# Fitting a nanobody to a dinitrogenase cofactor biosynthesis protein

The surface this nanobody covers consists of a short strand, a neighbouring helix and several nearby loops. It belongs to the target, a bacterial dinitrogenase iron-molybdenum cofactor biosynthesis protein. Nothing here is measured: the structures and effects on binding are a prediction model's guesses, presumably sensible ones.

Target sequence: MKIAVTYDENQNVFQHFGHTEQFKIYEIENNEIISSKILSSDGEGHSALAQLLENENIDKLICGGIGGCAVNALGQAGIEIFAGISGSADEAVNALLNGTLEQTTSPNCNHHGEGHQHHHGEGHSCGHSCH

Starting nanobody: DVQLVESGGGLVQAGGSLRLSCAASGFSLSRYVAYWGRQAPGKGREWVSGINRDGRLTYYASSVKGRFTISRDNAKNTLYLQMNNLKPEDTALYYCATSWVFLKNFLELAPYWGQGTQVTVSS

Here is the predicted structure of the unmutated complex.
Amino acid sequence: MKIAVTYDENQNVFQHFGHTEQFKIYEIENNEIISSKILSSDGEGHSALAQLLENENIDKLICGGIGGCAVNALGQAGIEIFAGISGSADEAVNALLNGTLEQTTSPNCNHHGEGHQHHHGEGHSCGHSCH
Amino acid sequence: DVQLVESGGGLVQAGGSLRLSCAASGFSLSRYVAYWGRQAPGKGREWVSGINRDGRLTYYASSVKGRFTISRDNAKNTLYLQMNNLKPEDTALYYCATSWVFLKNFLELAPYWGQGTQVTVSS
């Protein structure tokens, strides 16, 4: 089984899926990490990132914020997504394997910079159509 | 033909129990993260519980934690919600939904969702 984590320079889960420049890829056997490597992205945007992960035969993705376009692309590629995660990438993978992974960030909507939702002085769920 | 069909709702006294079922047809539920949500009269939709594809990760809204248990049987293509110690504030239309993503505050459009089953808890 292969688990990918959006990965920043501080060894933490990177918070913006569509702008992810690196993934840490973990190989899992018998519910244990047997190896890991860094995979650089070849391009930006949800389609390119989803294709990269599909080509790597990723089963599970751990990420922070992620938009509906990326969710759809990854889902169609058969990838199970665990969103709203922050902190150490290694610790997040171990928590997933142990059944103790907890979400530590806001809802799975991520502001892409393309669109914003507004409500009448109240908070709102983020929702944006893919194009 | 793709469907999610909820059942097991009804009228129950406070403190009672119900078990909801959500049967999927026309697709494999095992490919999806699954959720139970509810909508009470005059209120917005609220997610109640979620479970990942293999059932290893679950989470619950704070208002139901310790009283409700989500489970899935992928061989039967069915999602369950065991509801114990029911309270009048649990009165709502309950629906199941699917998603590609495991997230505790799921509000995105799911690829599939059911029409719901009514649960009414009398005091």

Residues are numbered sequentially along each chain, without an antibody scheme. At the start, the binder's CDR2 loop lies against target Glu80 and Phe82, while its CDR3 loop pairs with the backbone of target Ile81 and Ala83. Each variant makes one substitution in the parent sequence, meaning the best design so far, and is compared with it.

## The target strand and its surroundings

What happens when CDR3 takes the substitution Glu108 to Asn? Computed binding stays about level, and the parent sequence is kept. The glutamate only grazes target Gly68, Asn108 and Cys109, and its replacement finds no lasting partner, so the negative charge seems to contribute little.

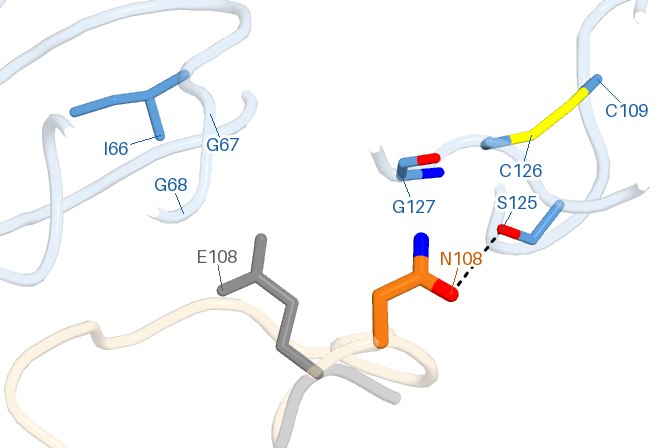
Binder Glu108 to Asn, with the old side chain in gray, the new one in orange and target residues including Gly68 and Cys109 in blue. The close-ups each come from a single predicted structure, whose polar contacts are dashed; the discussion ignores those that don't recur across predictions.

How does Arg53 to Leu fare in CDR2? This variant comes out far behind in the prediction. Leucine still rests against target Glu80 and keeps a main-chain hydrogen bond to it, but arginine's hydrogen bonds to the backbone of target Gly78 and Ile79 disappear. A hydrocarbon side chain cannot donate such bonds, which probably explains the loss.

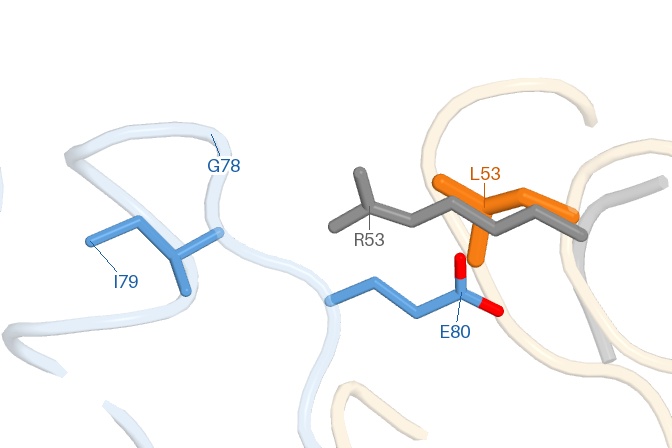
Binder Arg53 to Leu beside target Gly78, Ile79 and Glu80.

What does Tyr59 to His do, further along CDR2? It is predicted to be tolerated, with no gain to carry forward. The tyrosine has no stable contact in this parent sequence, whereas histidine touches target Gln103 and hydrogen-bonds to it. An added contact evidently does not guarantee a better prediction.

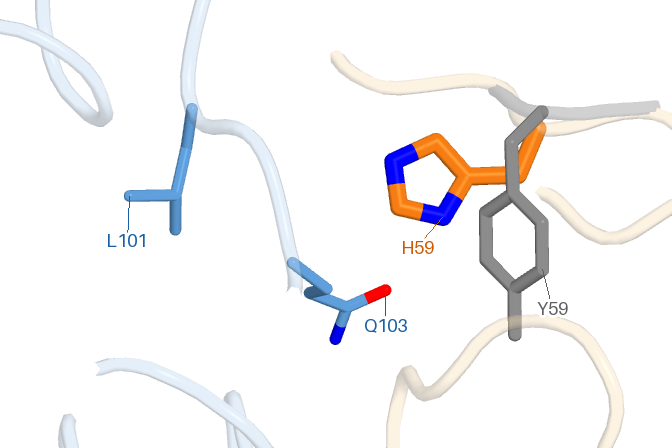
Binder Tyr59 to His with target Leu101 and Gln103.

What follows from Phe102 to Trp in CDR3? The variant performs much like the parent sequence in silico and is not adopted. Both rings lie against target Phe82, and the main chain holds its bonds to target Ile81 and Gln103. The backbone bond to target Ala83 goes, as does binder Asn52's contact with target Phe82, at little apparent cost.

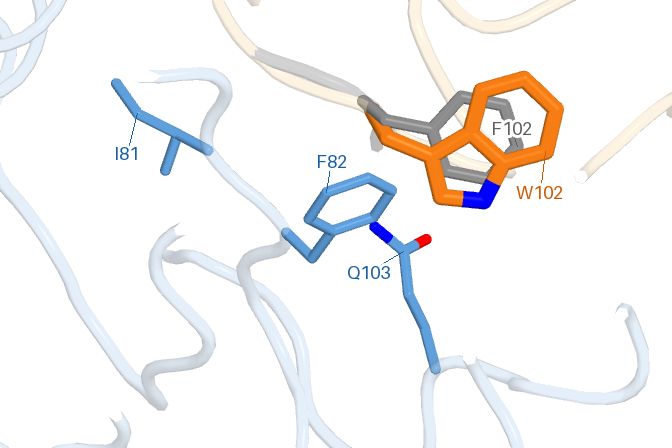
Binder Phe102 to Trp with target Ile81, Phe82 and Gln103.

And Phe102 to Ile? The modelled interaction gets weaker. Isoleucine reproduces the phenylalanine's contacts, so these do not explain the result. The binder shifts, however: its Tyr59 gains a hydrogen bond to the backbone of target Leu101, while its Asn52 and Arg56 lose theirs to target Glu80 and Asn31. Isoleucine branches close to the backbone, a shape that may unsettle the wider fit.

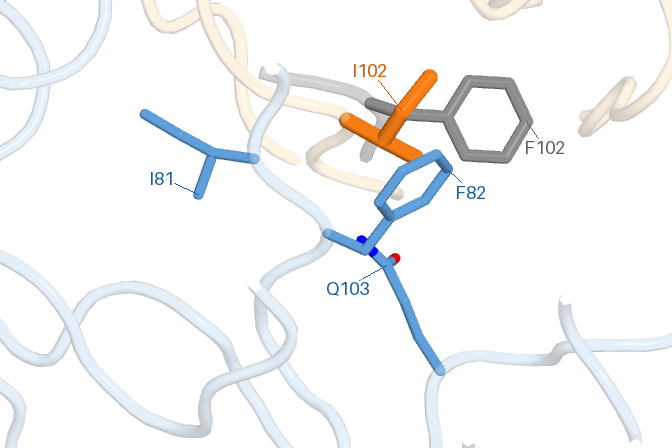
Binder Phe102 to Ile with target Ile81, Phe82 and Gln103.

How does the same position respond to Phe102 to Pro? Computed binding goes down sharply. The pairing with target Ile81 and Ala83 and the contact with target Phe82 vanish, leaving a faint touch on target Gln103. The binder moves, trading several other contacts for new ones. Proline has no backbone amide hydrogen and restricts the chain's shape, so it probably cannot pair with this strand.

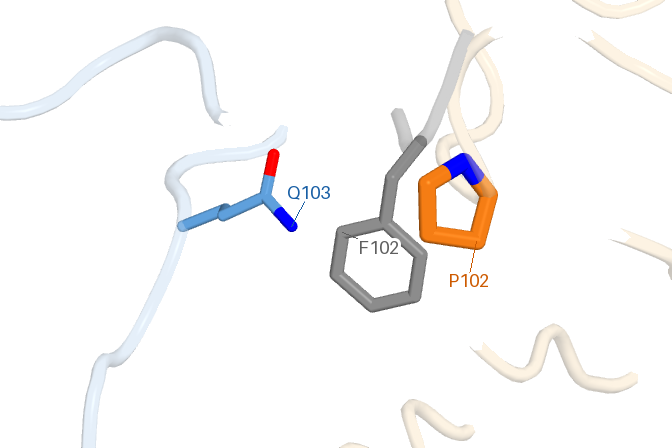
Binder Phe102 to Pro near target Gln103, with the old binder laid onto the new pose.

What does reversing a CDR2 charge with Arg56 to Asp bring? It is predicted to be damaging. Arginine hydrogen-bonds to target Asn31 and the backbone of target Leu97, while aspartate merely brushes target Gly99. Binder Asn52 also loses its bond to target Glu80. Aspartate likely lacks both the reach and the hydrogen-bond donors for this site.

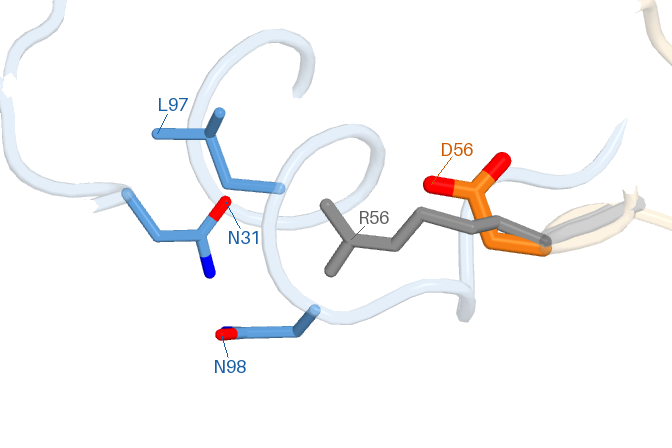
Binder Arg56 to Asp with target Asn31, Leu97 and Asn98.

Where does Phe102 to Leu land? It outperforms the starting design in silico and becomes the parent sequence. Leucine keeps the contact with target Phe82 and the backbone bond to target Ile81, though the bonds to target Ala83 and Gln103 lapse. Meanwhile, binder Tyr59 settles against target Leu101 and hydrogen-bonds to its backbone. Leucine branches further from the main chain than isoleucine, which may let CDR2 draw closer without losing its hydrogen bonds.

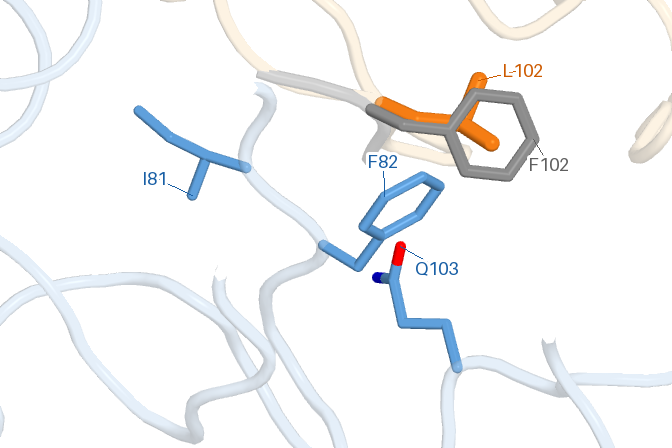
Binder Phe102 to Leu with target Ile81, Phe82 and Gln103.

## Across the target's helix, strand and loop

With Leu102 in the binder, what is the effect of Phe106 to Tyr in CDR3? The modelled interaction gets stronger, and this substitution joins the parent sequence. Phenylalanine has no persistent partner, but tyrosine leans on Val71 in the target helix. As the binder repositions, its Leu102 regains backbone bonds to target Ala83 and Gln103, its Tyr59 meets that same glutamine, and its Asn52 releases target Glu80. The added hydroxyl shows no hydrogen bond to the target, so the benefit may come from the overall seating.

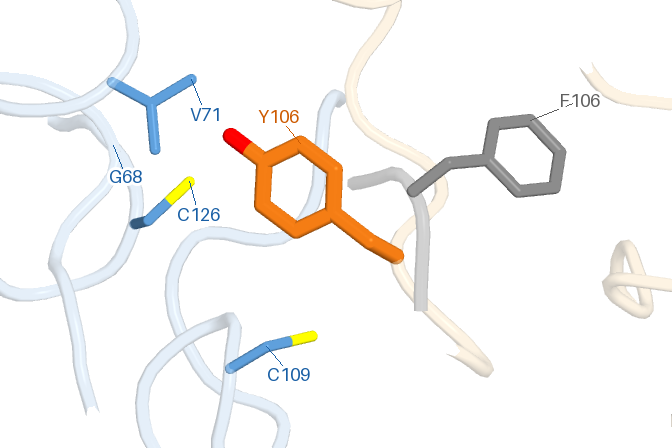
Binder Phe106 to Tyr near target Gly68 and Val71, with the old binder laid onto the new pose.

How does CDR2 take Asn52 to His? The variant underperforms in silico. Histidine keeps the contact with target Phe82 and adds a hydrogen bond to target Glu80. Yet the binder shifts, its Val33 leaves that glutamate, and its Trp100 and Leu102 both lose backbone bonds to target Ile81. The bulkier ring seems to gain its bond at the expense of strand pairing.

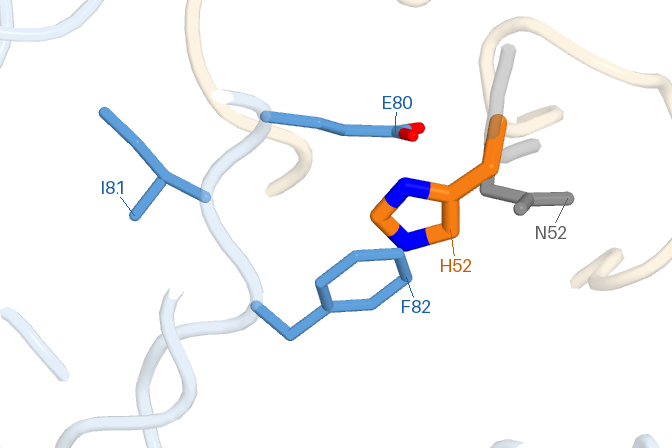
Binder Asn52 to His with target Glu80, Ile81 and Phe82.

What about Tyr59 to Lys in the same loop? It is predicted to be severely damaging. Lysine preserves the hydrogen bond to the backbone of target Leu101 and forms a salt bridge with target Glu102, but gives up the ring's packing against target Leu101 and Gln103. Among other changes, binder Leu57 parts from target Leu101 and binder Leu102 from target Ala83. A salt bridge, which must compete with water, probably cannot repay those losses.

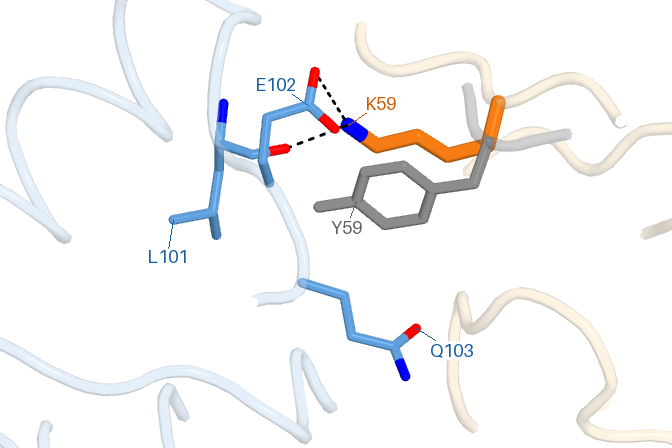
Binder Tyr59 to Lys with target Leu101, Glu102 and Gln103.

What comes of Trp100 to Leu in CDR3? The modelled interaction gets much weaker. Leucine still touches target Val71 and Gly75, but the backbone bond to target Ile81 is gone. The binder moves and its Leu102 leaves target Phe82 and Ala83, while new polar contacts in CDR2 fail to compensate. Tryptophan's broad ring may brace CDR3 against the helix, aligning it with the strand.

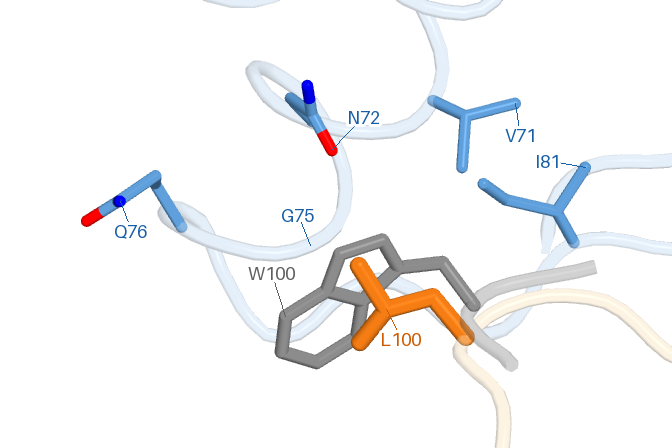
Binder Trp100 to Leu with target Val71, Asn72, Gly75, Gln76 and Ile81.

How does Leu57 to Met compare in CDR2? Computed binding goes down steeply. Both side chains touch target Phe82, Gly99 and Leu101, so the local contacts offer no explanation. In the shifted complex, binder Val33, Asn52 and Tyr59 lose packing, although Asn52 and binder Trp100 gain other contacts. Perhaps branched leucine fixes the loop's position better than flexible methionine.

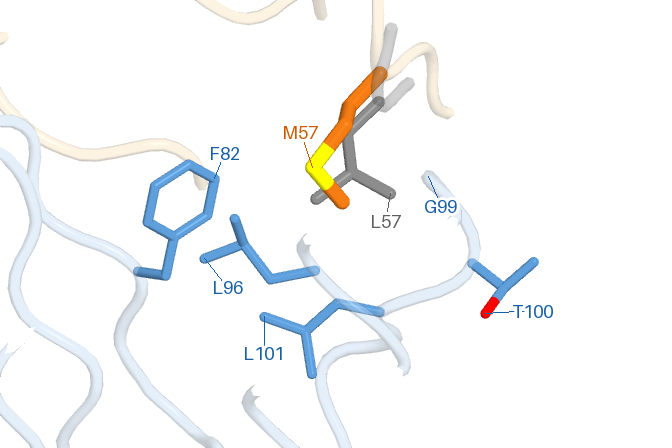
Binder Leu57 to Met with target Phe82, Leu96, Gly99 and Leu101.

What does Val33 to Lys do in CDR1? This variant falls far behind in the prediction. Valine rests on target Glu80; lysine does too, also reaching target Phe82 and hydrogen-bonding to the backbone of target Ile81, but forming no salt bridge. The binder shifts, its Trp100 loses the bond to that isoleucine, and its Asn52 and Leu57 lose packing. The long, charged side chain may compete with CDR3 for the strand.

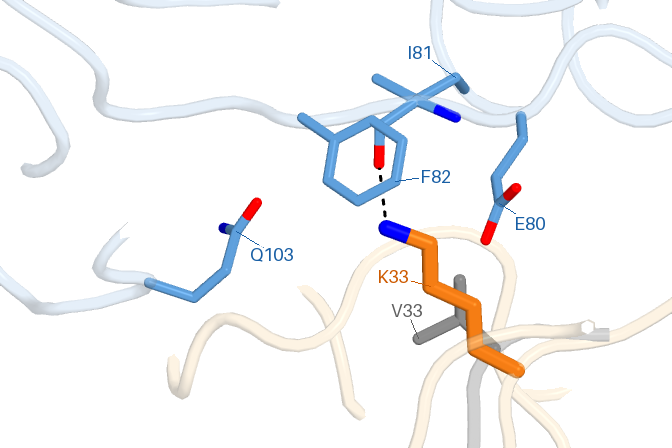
Binder Val33 to Lys with target Glu80, Ile81, Phe82 and Gln103.

## The rim and the centre of the interface

How does the CDR3 rim respond to Glu108 to Arg? The charge reversal is predicted to be tolerated, and the parent sequence stands. Glutamate now only skims target Cys126, and arginine only skims target Gly68. Neither appears engaged enough for its charge to matter.

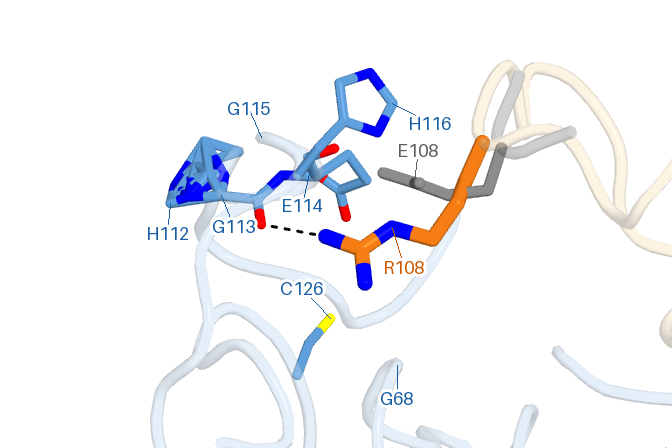
Binder Glu108 to Arg with target residues including Gly68, Glu114 and Cys126.

And if that side chain is trimmed, with Glu108 to Ala? Computed binding hardly moves, so glutamate stays. Alanine makes no lasting contact, and binder Leu102 loses its backbone bonds to target Ala83 and Gln103 without a clear penalty. As with asparagine and arginine, the position seems peripheral.

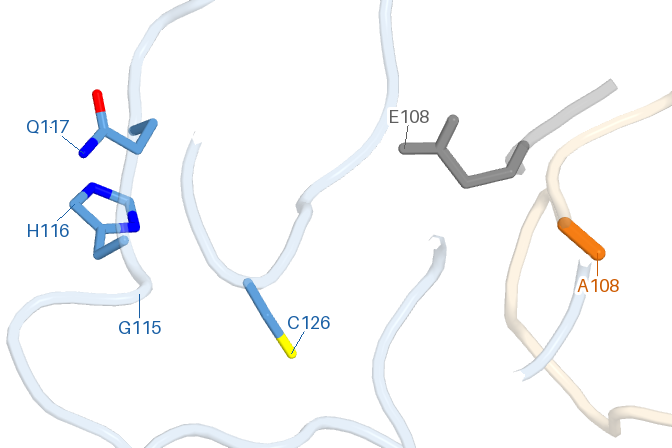
Binder Glu108 to Ala with target Gly115, His116, Gln117 and Cys126.

What does Asn52 to Ser bring to CDR2? It comes out ahead in the prediction and is kept. Serine touches target Phe82 as asparagine does, and binder Asp54 gains a salt bridge with target Lys60. Given the result with histidine, a smaller side chain plausibly lets the loop approach without disturbing the strand pairing. The same bridge appears with Trp100 to Leu, so it is not sufficient by itself.

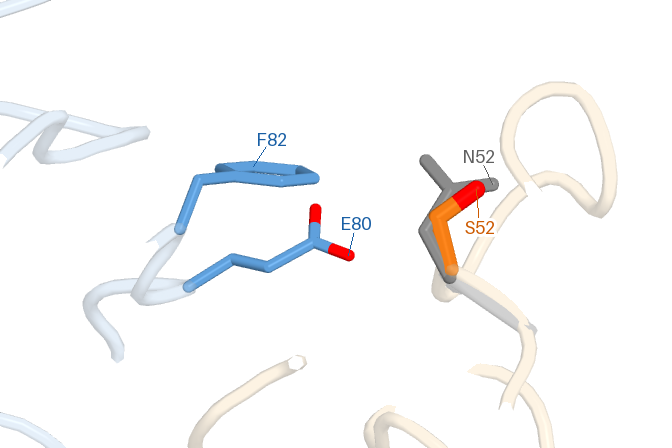
Binder Asn52 to Ser with target Glu80 and Phe82.

## The whole interface

The best design overall combines Phe102 to Leu, Phe106 to Tyr and Asn52 to Ser. It far outperforms the starting nanobody in silico, and its interface is predicted with confidence.

Final nanobody: DVQLVESGGGLVQAGGSLRLSCAASGFSLSRYVAYWGRQAPGKGREWVSGISRDGRLTYYASSVKGRFTISRDNAKNTLYLQMNNLKPEDTALYYCATSWVLLKNYLELAPYWGQGTQVTVSS

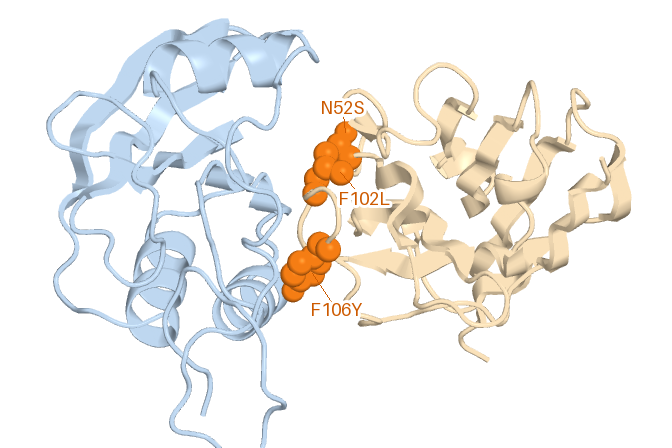
The final complex, with the target in pale blue, the binder in pale orange and the side chains that differ from the start as orange spheres.

The predictions favor a binder whose CDR3 pairs with the backbone of target Ile81 and Ala83, supported by well-shaped hydrophobic side chains. In the binder, that means a broad Trp100 and a Tyr106 against the helix around target Val71, with Leu57 and Leu102 against target Phe82.

In CDR2, they favor a small residue at position 52 and long hydrogen-bond donors, Arg53 and Arg56, that reach the target backbone. Binder Tyr59 supplies a ring beside target Gln103, and binder Asp54 meets target Lys60. Binder position 108 is indifferent to the substitutions tried.

The predictions argue against proline or isoleucine at binder position 102, histidine at 52, lysine at 33 or 59, and giving up either arginine. Even hydrophobic replacements, such as methionine at 57 or leucine at 100, can be costly. On this surface, a new polar contact is expected to help only if the central packing and strand pairing survive.